A binder for this site on 7,8-dihydroneopterin aldolase from Microbacteriaceae faced a mixed chemical problem. The helices offered small, nonpolar alanines and an adjoining loop offered a phenylalanine, but around them lay charged and polar groups that are costly to remove from water.

Target sequence: MSEVGRDTIAGNTERLPEDRITLTGLEVFAHHGVFGFEREQGQRFLIDAEVAVNLNGTGDEIARTVHYGELAEAIHAAVAQDPVDLIETVAERVAATALAFAGVREARITVHKPNAPINLTFADVSVTVVRYASEPKEVAE

Starting nanobody (VHH) sequence: QLQLVESGGGLVQAGGSMRLSCAASRNISNQVVGWHRQAPGKQRELVAKIIVRRISKADSVKGRFTISRDNTKNTVYLQMNSLKVEDTAVYYCAAYDFITVEWYWGQGTQVTVSS

Computed backbone of the complex, before any changes:
């Protein structure tokens, strides 16, 4: 094993970087927010999603990898519904949606709220979460 | 809190069919919902899920099992056809609540496939 040293030393506990699929700037109109006018009128949100998958061995076969079109549609639908107060909650929802896709081991989600009702001049405000595949909550007996 | 109650399990002959139901205490339209199963001595495994509007199934059940939902009844179904003895397991319903951002599970329903 000619590369044993690199993998063994750097990866006694460290993994090689995983392949990723990135979706950037997915625009969703939705009604998240704490103010009544936000709930009534809505505003534009942008979603960045980066998911860790294994692209090695997929060949040129869409069935062997995460379908980024389906991922985008699921994220769009998840953000567009069920208004909540905080974009942190939206980010959690999107991460769980992405992690539900087979083969996704990690999801990094950024939710942008560029029209947040803050009485200051700024270009954007966003929240980023990173979540990992895990077992569902324990079953009640 | 979201509550999920499975029903429809029982004994069925190999080659037969069965439909499981998962009743939710509130609307779960366009959520992430699915069915898992756990055979004796095995780890729990995904059977089928709906990711908002997309369906994903385990390879072992493709062509035999169909997941669906009835939003007017807050119910998710698993139609199981061409059942095999190896489909014997406790079947669990699971749903991710987009408001609380937590996973919820039912208590399970036993499916036993006899030869």
């Amino acid at each position: 094993m000619s590369e044993v040293g690199r993998d063994t030393i750097a990866g006694n506990t460290e993994r090689l970087p995983e392949d990723r699929i990135t979706l950037t700037g997915l625009e969703v109109f939705a009604h998240h927010g704490v103010f009544g006018f936000e709930r009534e009128q809505g505003q534009r949100f942008l979603i960045d999603a980066e998911v860790a998958v294994n692209l090695n061995g997929t060949g040129d076969e869409i069935a062997r990898t995460v379908h980024y079109g389906e991922l985008a549609e699921a994220i769009h639908a998840a953000v567009a519904q069920d208004p909540v107060d905080l974009i942190e909650t939206v980010a959690e929802r999107v991460a769980a949606t992405a992690l539900a896709f087979a083969g996704v081991r990690e999801a990094r989600i950024t939710v942008h709220k560029p029209n947040a009702p803050i009485n200051l001049t700024f270009a954007d405000v966003s929240v980023t979460v990173v979540r990992y595949a895990s077992e569902p909550k324990e079953v009640a007996e | 809190q979201l509550q999920l109650v499975e029903s429809g399990g029982g004994l069925v002959q190999a080659g037969g069919s069965m439909r499981l139901s998962c009743a939710a205490s509130r609307n779960i339209s366009n959520q992430v919902v699915g069915w898992h199963r756990q055979a004796p001595g095995k780890q729990r495994e995904l059977v089928a899920k709906i990711i908002v509007r997309r369906i994903s199934k385990a390879d072992s059940v493709k062509g035999r099992f169909t997941i669906s939902r009835d939003n007017t009844k807050n119910t998710v179904y698993l139609q199981m056809n061409s059942l095999k003895v190896e489909d014997t397991a406790v079947y669990y319903c699971a749903a991710y609540d987009f408001i609380t951002v937590e996973w919820y599970w039912g208590q399970g329903t036993q499916v036993t496939v006899s030869s």

Nothing was measured experimentally; all structures and binding effects were computational predictions. Each mutant was built from and compared with the template, the best design up to that point. Numbering runs sequentially along each chain, not by an antibody scheme, and residues are the nanobody's unless marked as the target's.

## Mutant 1: Ile51 and Glu102

Isoleucine 51 to leucine, in CDR2, was paired with glutamate 102 to tryptophan, in CDR3. Ile51 had rested against target Ala100 and Phe101, while Glu102 had no consistent partner. The pair was expected to hurt binding badly, and the complex could not be modelled reliably. Leucine's different branching may have fitted poorly, although it was not tested alone.

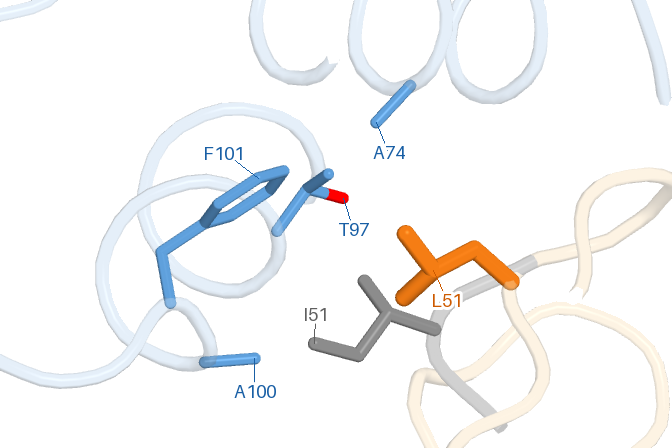
Isoleucine 51 to leucine, with the old side chain gray, the new one orange, and target Ala74, Thr97, Ala100 and Phe101 blue. Dashes in these pictures mark polar contacts in a single prediction; the text counts only contacts that most of the models share.

## Mutant 2: Lys49 and Glu102

Glutamate 102 to tryptophan returned alongside lysine 49 to leucine. Lys49, in CDR2, had hydrogen-bonded to the backbone of target Ala100. Predicted binding hardly moved, and the template was kept. Leu49 lay against that alanine, perhaps offsetting the lost bond. Trp102 found no lasting contact, and its apparent harmlessness pointed to Leu51 as the likelier problem in mutant 1.

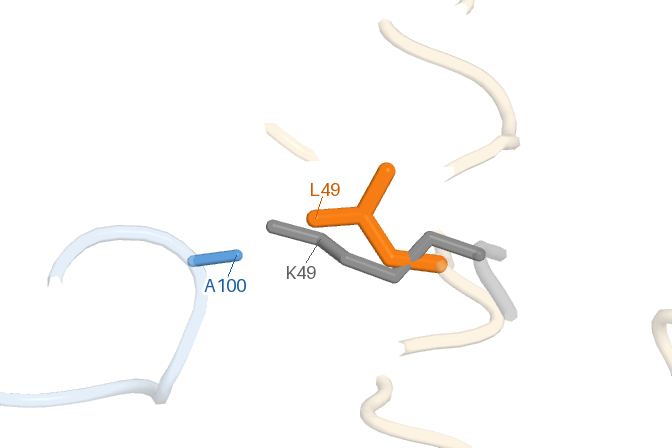
Lysine 49 to leucine beside target Ala100.

## Mutant 3: Phe98 and Ile99

CDR3 received phenylalanine 98 to lysine and isoleucine 99 to lysine. Phe98 had touched target Ala78, Gln81 and Arg93, with a backbone hydrogen bond to the last, and Ile99 had met target Asp82. These substitutions were expected to hurt severely. No dependable binding geometry emerged, possibly because two positive charges replaced nonpolar surface near the target's arginine.

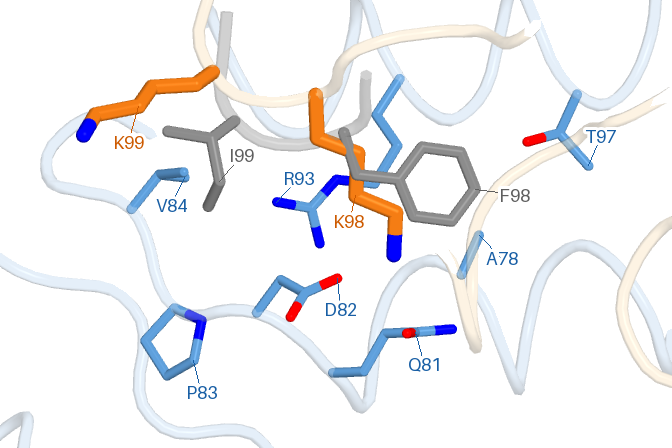
Phenylalanine 98 and isoleucine 99 to lysine, overlaid on the template's pose near target Gln81, Asp82 and Arg93.

## Mutant 4: Asn30 and Arg54

Asparagine 30 to aspartate accompanied arginine 54 to tyrosine. Asn30, in CDR1, had made a backbone hydrogen bond to target Gln81, and Arg54, in CDR2, a salt bridge with target Glu70. Expected binding suffered greatly, and the nanobody's placement became uncertain. Both substitutions made the binder more negative, which probably suited this acidic stretch poorly.

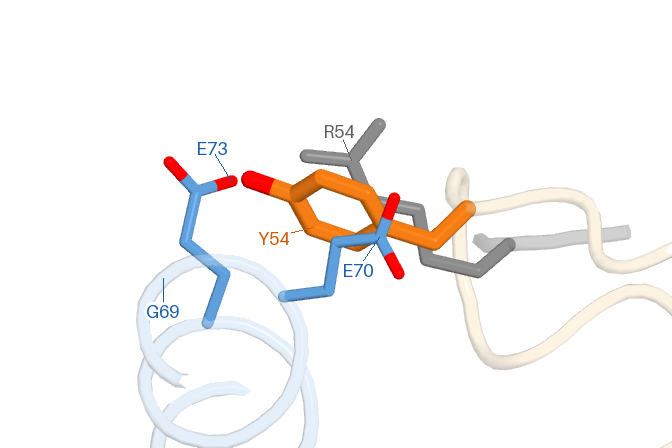
Arginine 54 to tyrosine near target Glu70 and Glu73.

## Mutant 5: Ile51

Isoleucine 51 to glycine changed only the residue facing target Ala100 and Phe101. This alone was expected to hurt a great deal, leaving no trustworthy model of the complex. Glycine has no side chain, so it likely left the nonpolar patch uncovered and loosened CDR2.

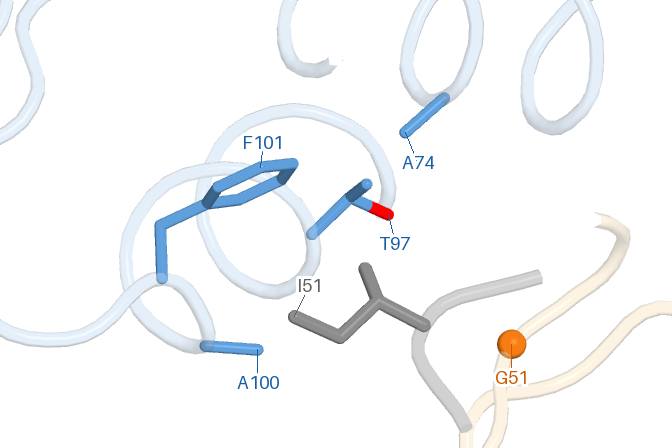
Isoleucine 51 to glycine, overlaid on the template's pose near target Ala100 and Phe101.

## Mutant 6: Arg54 and Phe98

Arginine 54 to leucine altered the partner of target Glu70, and phenylalanine 98 to leucine altered the ring beside target Gln81 and Arg93. Together they were expected to hurt sharply, and no clear bound arrangement was found. The missing charge, the missing ring or both could have been responsible.

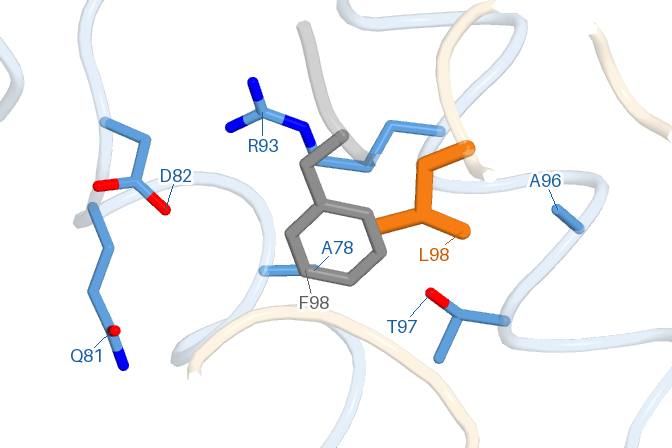
Phenylalanine 98 to leucine among target Ala78, Gln81 and Arg93.

## Mutant 7: Tyr96

Tyrosine 96 to leucine replaced a CDR3 ring that had leaned on target Ala96. The substitution was expected to help greatly, and this mutant became the template.

Leu96 still touched the same alanine. Elsewhere, Arg53 gained a salt bridge with target Glu73, while Asn30 reached target Ala77 and exchanged its backbone hydrogen bond to target Gln81 for another bond to that residue. Val101 lost touch with target Thr89. The smaller leucine may have let the loops settle more favorably against the helices.

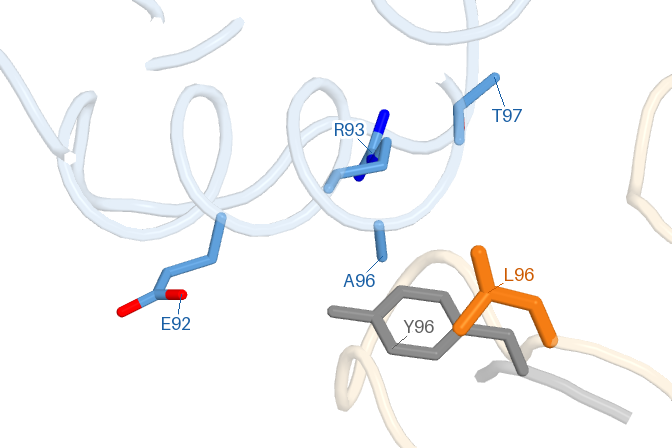
Tyrosine 96 to leucine facing target Glu92, Arg93, Ala96 and Thr97.

## Mutant 8: Ile51

On the Leu96 template, isoleucine 51 to arginine placed a charge at the contact with target Ala100 and Phe101. It was expected to hurt considerably. Arg51 kept the phenylalanine contact and formed a salt bridge with target Glu70, but Val52 lost target Ala74 and Arg54 lost target Phe101. The new ion pair apparently could not repay the disturbed packing.

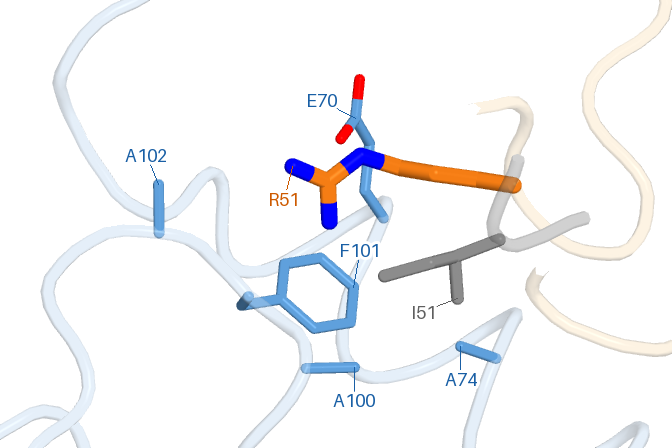
Isoleucine 51 to arginine near target Glu70, Ala100 and Phe101.

## Mutant 9: Ile51 and Phe98

Isoleucine 51 to tyrosine, at target Ala100 and Phe101, was combined with phenylalanine 98 to aspartate, at target Ala78, Gln81, Asp82 and Arg93. The expected harm was large, and the binding mode went unresolved. Tyrosine may have been too bulky, and aspartate may have been repelled by target Asp82.

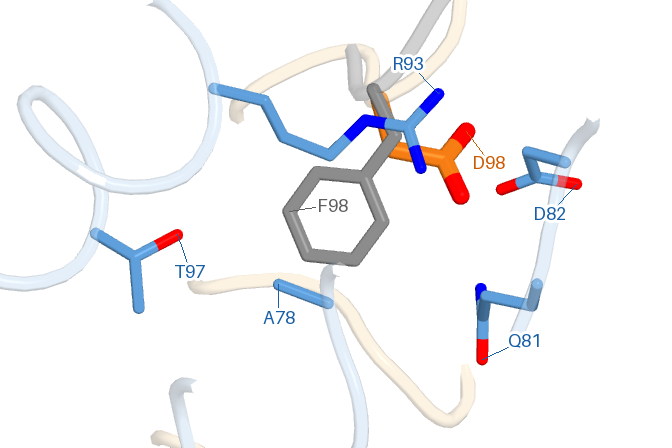
Phenylalanine 98 to aspartate, overlaid on the template's pose near target Gln81, Asp82 and Arg93.

## Mutant 10: Phe98

Phenylalanine 98 to histidine put a polar ring among target Ala78, Gln81, Asp82 and Arg93. It was expected neither to help nor to hurt, so Phe98 stayed. His98 gave up the alanine but kept the other contacts and hydrogen-bonded to target Gln81 and Asp82, while Asn30 also settled against that glutamine. The new bonds plausibly balanced the cost of burying a more polar ring.

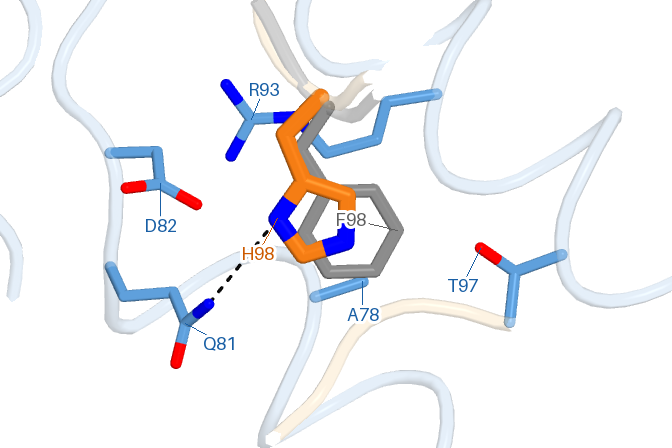
Phenylalanine 98 to histidine among target Ala78, Gln81, Asp82 and Arg93.

## Mutant 11: Val32 and Phe98

Valine 32 to threonine changed a CDR1 contact with target Ala100, and phenylalanine 98 to methionine changed the ring at target Gln81 and Asp82. This combination was expected to hurt markedly.

The nanobody shifted, with Thr32 only grazing the alanine and Met98 holding just target Ala78 and Arg93. Val52 gained target Ala77, but Asn30 lost its contacts and Arg53 its salt bridge. Seemingly conservative substitutions may thus have unseated neighboring parts of the interface.

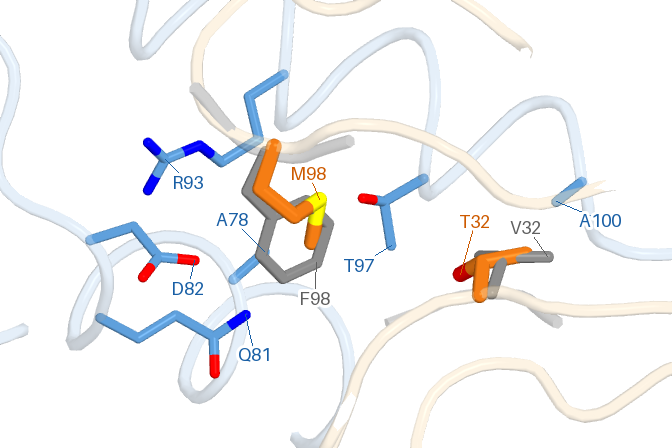
Phenylalanine 98 to methionine and valine 32 to threonine, with target Ala78, Arg93 and Ala100.

## Mutant 12: Val101

Valine 101 to lysine altered a CDR3 residue lying against target Glu92 and Arg93. Binding was predicted to suffer heavily, and the nanobody could not be placed with confidence. Despite the nearby glutamate, a long cation probably fitted poorly so close to the arginine.

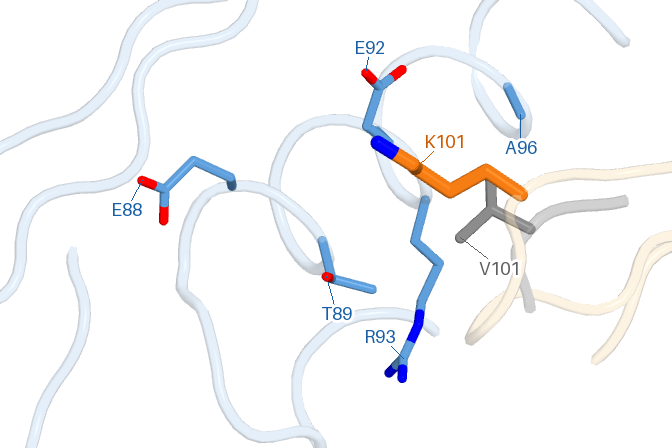
Valine 101 to lysine, overlaid on the template's pose near target Thr89, Glu92 and Arg93.

## Mutant 13: Arg53 and Leu96

Arginine 53 to tyrosine came with leucine 96 to glycine. Arg53, in CDR2, had paired with target Glu73, and Leu96 had covered target Ala96. The two were expected to hurt greatly, and no reliable complex resulted. Losing the salt bridge or emptying the space over the alanine could each have contributed.

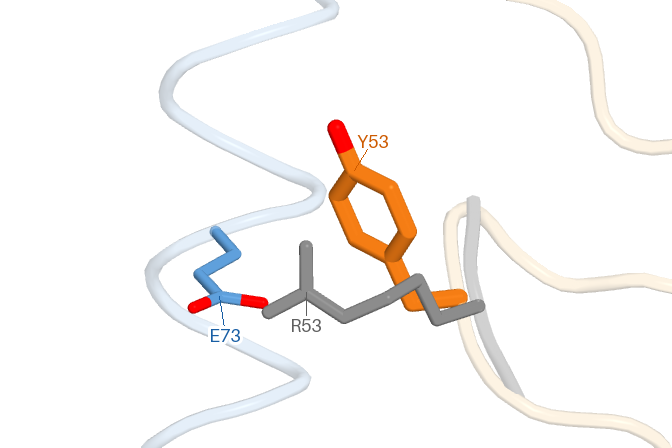
Arginine 53 to tyrosine, overlaid on the template's pose beside target Glu73.

## Mutant 14: Ser29 and Val32

CDR1 received serine 29 to arginine and valine 32 to proline. Ser29 had lacked a stable partner, whereas Val32 had touched target Ala100. The pair was expected to help, and both substitutions joined Leu96 in the template.

Pro32 spanned target Thr97 and Ala100, while Arg29 remained unengaged. New hydrogen bonds linked Gln31 to target Gln81 and Arg54 to the backbone of target Ala63, and Trp103 reached target Ala100. Proline may have stiffened the loop in a useful shape, but its effect could not be separated from the arginine's.

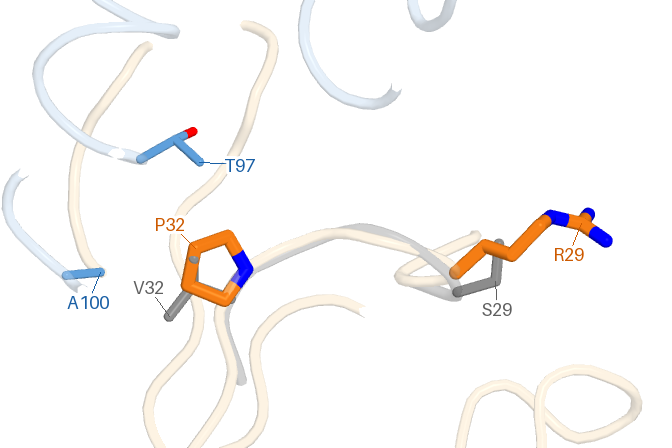
Valine 32 to proline and serine 29 to arginine, with target Thr97 and Ala100.

## Mutant 15: Val52 and Phe98

Valine 52 to threonine, a CDR2 contact with target Glu73 and Ala74, was joined by phenylalanine 98 to arginine, beside target Asp82 and Arg93. They were expected to hurt badly.

Arg98 formed a salt bridge with target Asp82 and a hydrogen bond to target Gln81. However, Thr52 scarcely reached target Ala74, Gln31 lost its hydrogen bond, and Pro32 left target Thr97. These losses seemed to outweigh the polar gains.

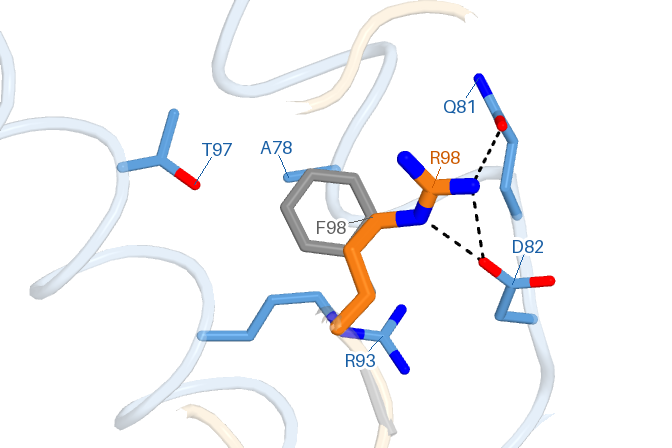
Phenylalanine 98 to arginine near target Gln81, Asp82 and Arg93.

## Mutant 16: Ile51 and Ile99

Isoleucine 51 to tryptophan enlarged the residue on target Ala100 and Phe101, and isoleucine 99 to tyrosine enlarged the one on target Asp82. A steep loss of binding was expected, so neither was kept.

Tyr99 hydrogen-bonded to the aspartate and reached target Val84, but Trp51 retained only the phenylalanine. Val52 lost target Glu73 and Ala74, and Pro32 lost target Thr97, suggesting that tryptophan wedged its neighbors away.

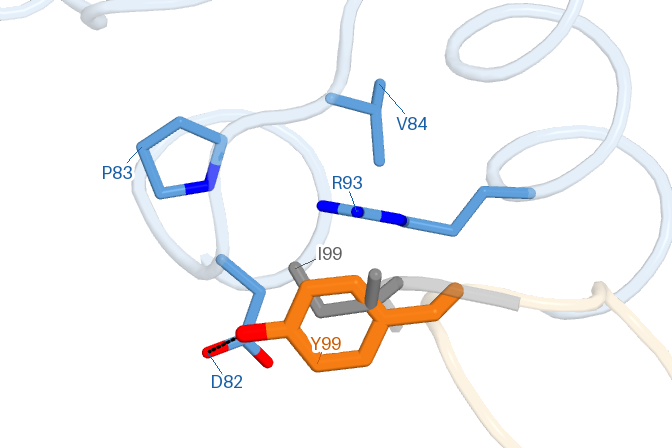
Isoleucine 99 to tyrosine near target Asp82, Pro83 and Val84.

## What the predictions favored

The best design was mutant 14, which carried serine 29 to arginine, valine 32 to proline and tyrosine 96 to leucine. Its interface was modelled confidently, and it was predicted to bind far better than the start.

Final sequence: QLQLVESGGGLVQAGGSMRLSCAASRNIRNQPVGWHRQAPGKQRELVAKIIVRRISKADSVKGRFTISRDNTKNTVYLQMNSLKVEDTAVYYCAALDFITVEWYWGQGTQVTVSS

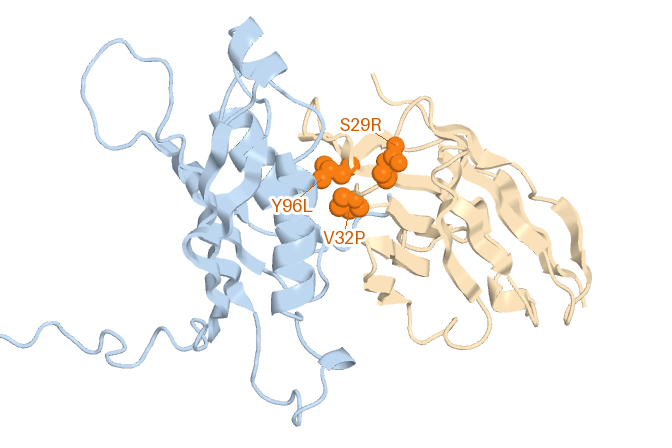
The final complex, with the target pale blue, the nanobody pale orange and side chains differing from the start as orange spheres.

The predictions favored moderately sized nonpolar side chains over the target's alanines: Leu96 on target Ala96, Ile51 on target Ala100 and Phe101, Val52 on target Ala74, and Pro32, introduced with Arg29, on target Thr97 and Ala100. Position 98 accepted a flat ring, either phenylalanine or histidine, with Ile99 and Val101 nearby. Around this core, Arg53 and Arg54 paired with target Glu73 and Glu70, and Asn30 and Gln31 bonded to target Gln81, although none of these four binder residues was tested alone.

The clearest things to avoid were tyrosine at 96, lysine at 101, and glycine or arginine at 51, where every mutant lacking isoleucine fared poorly. Added salt bridges or hydrogen bonds were not favored when they came at the expense of close nonpolar packing.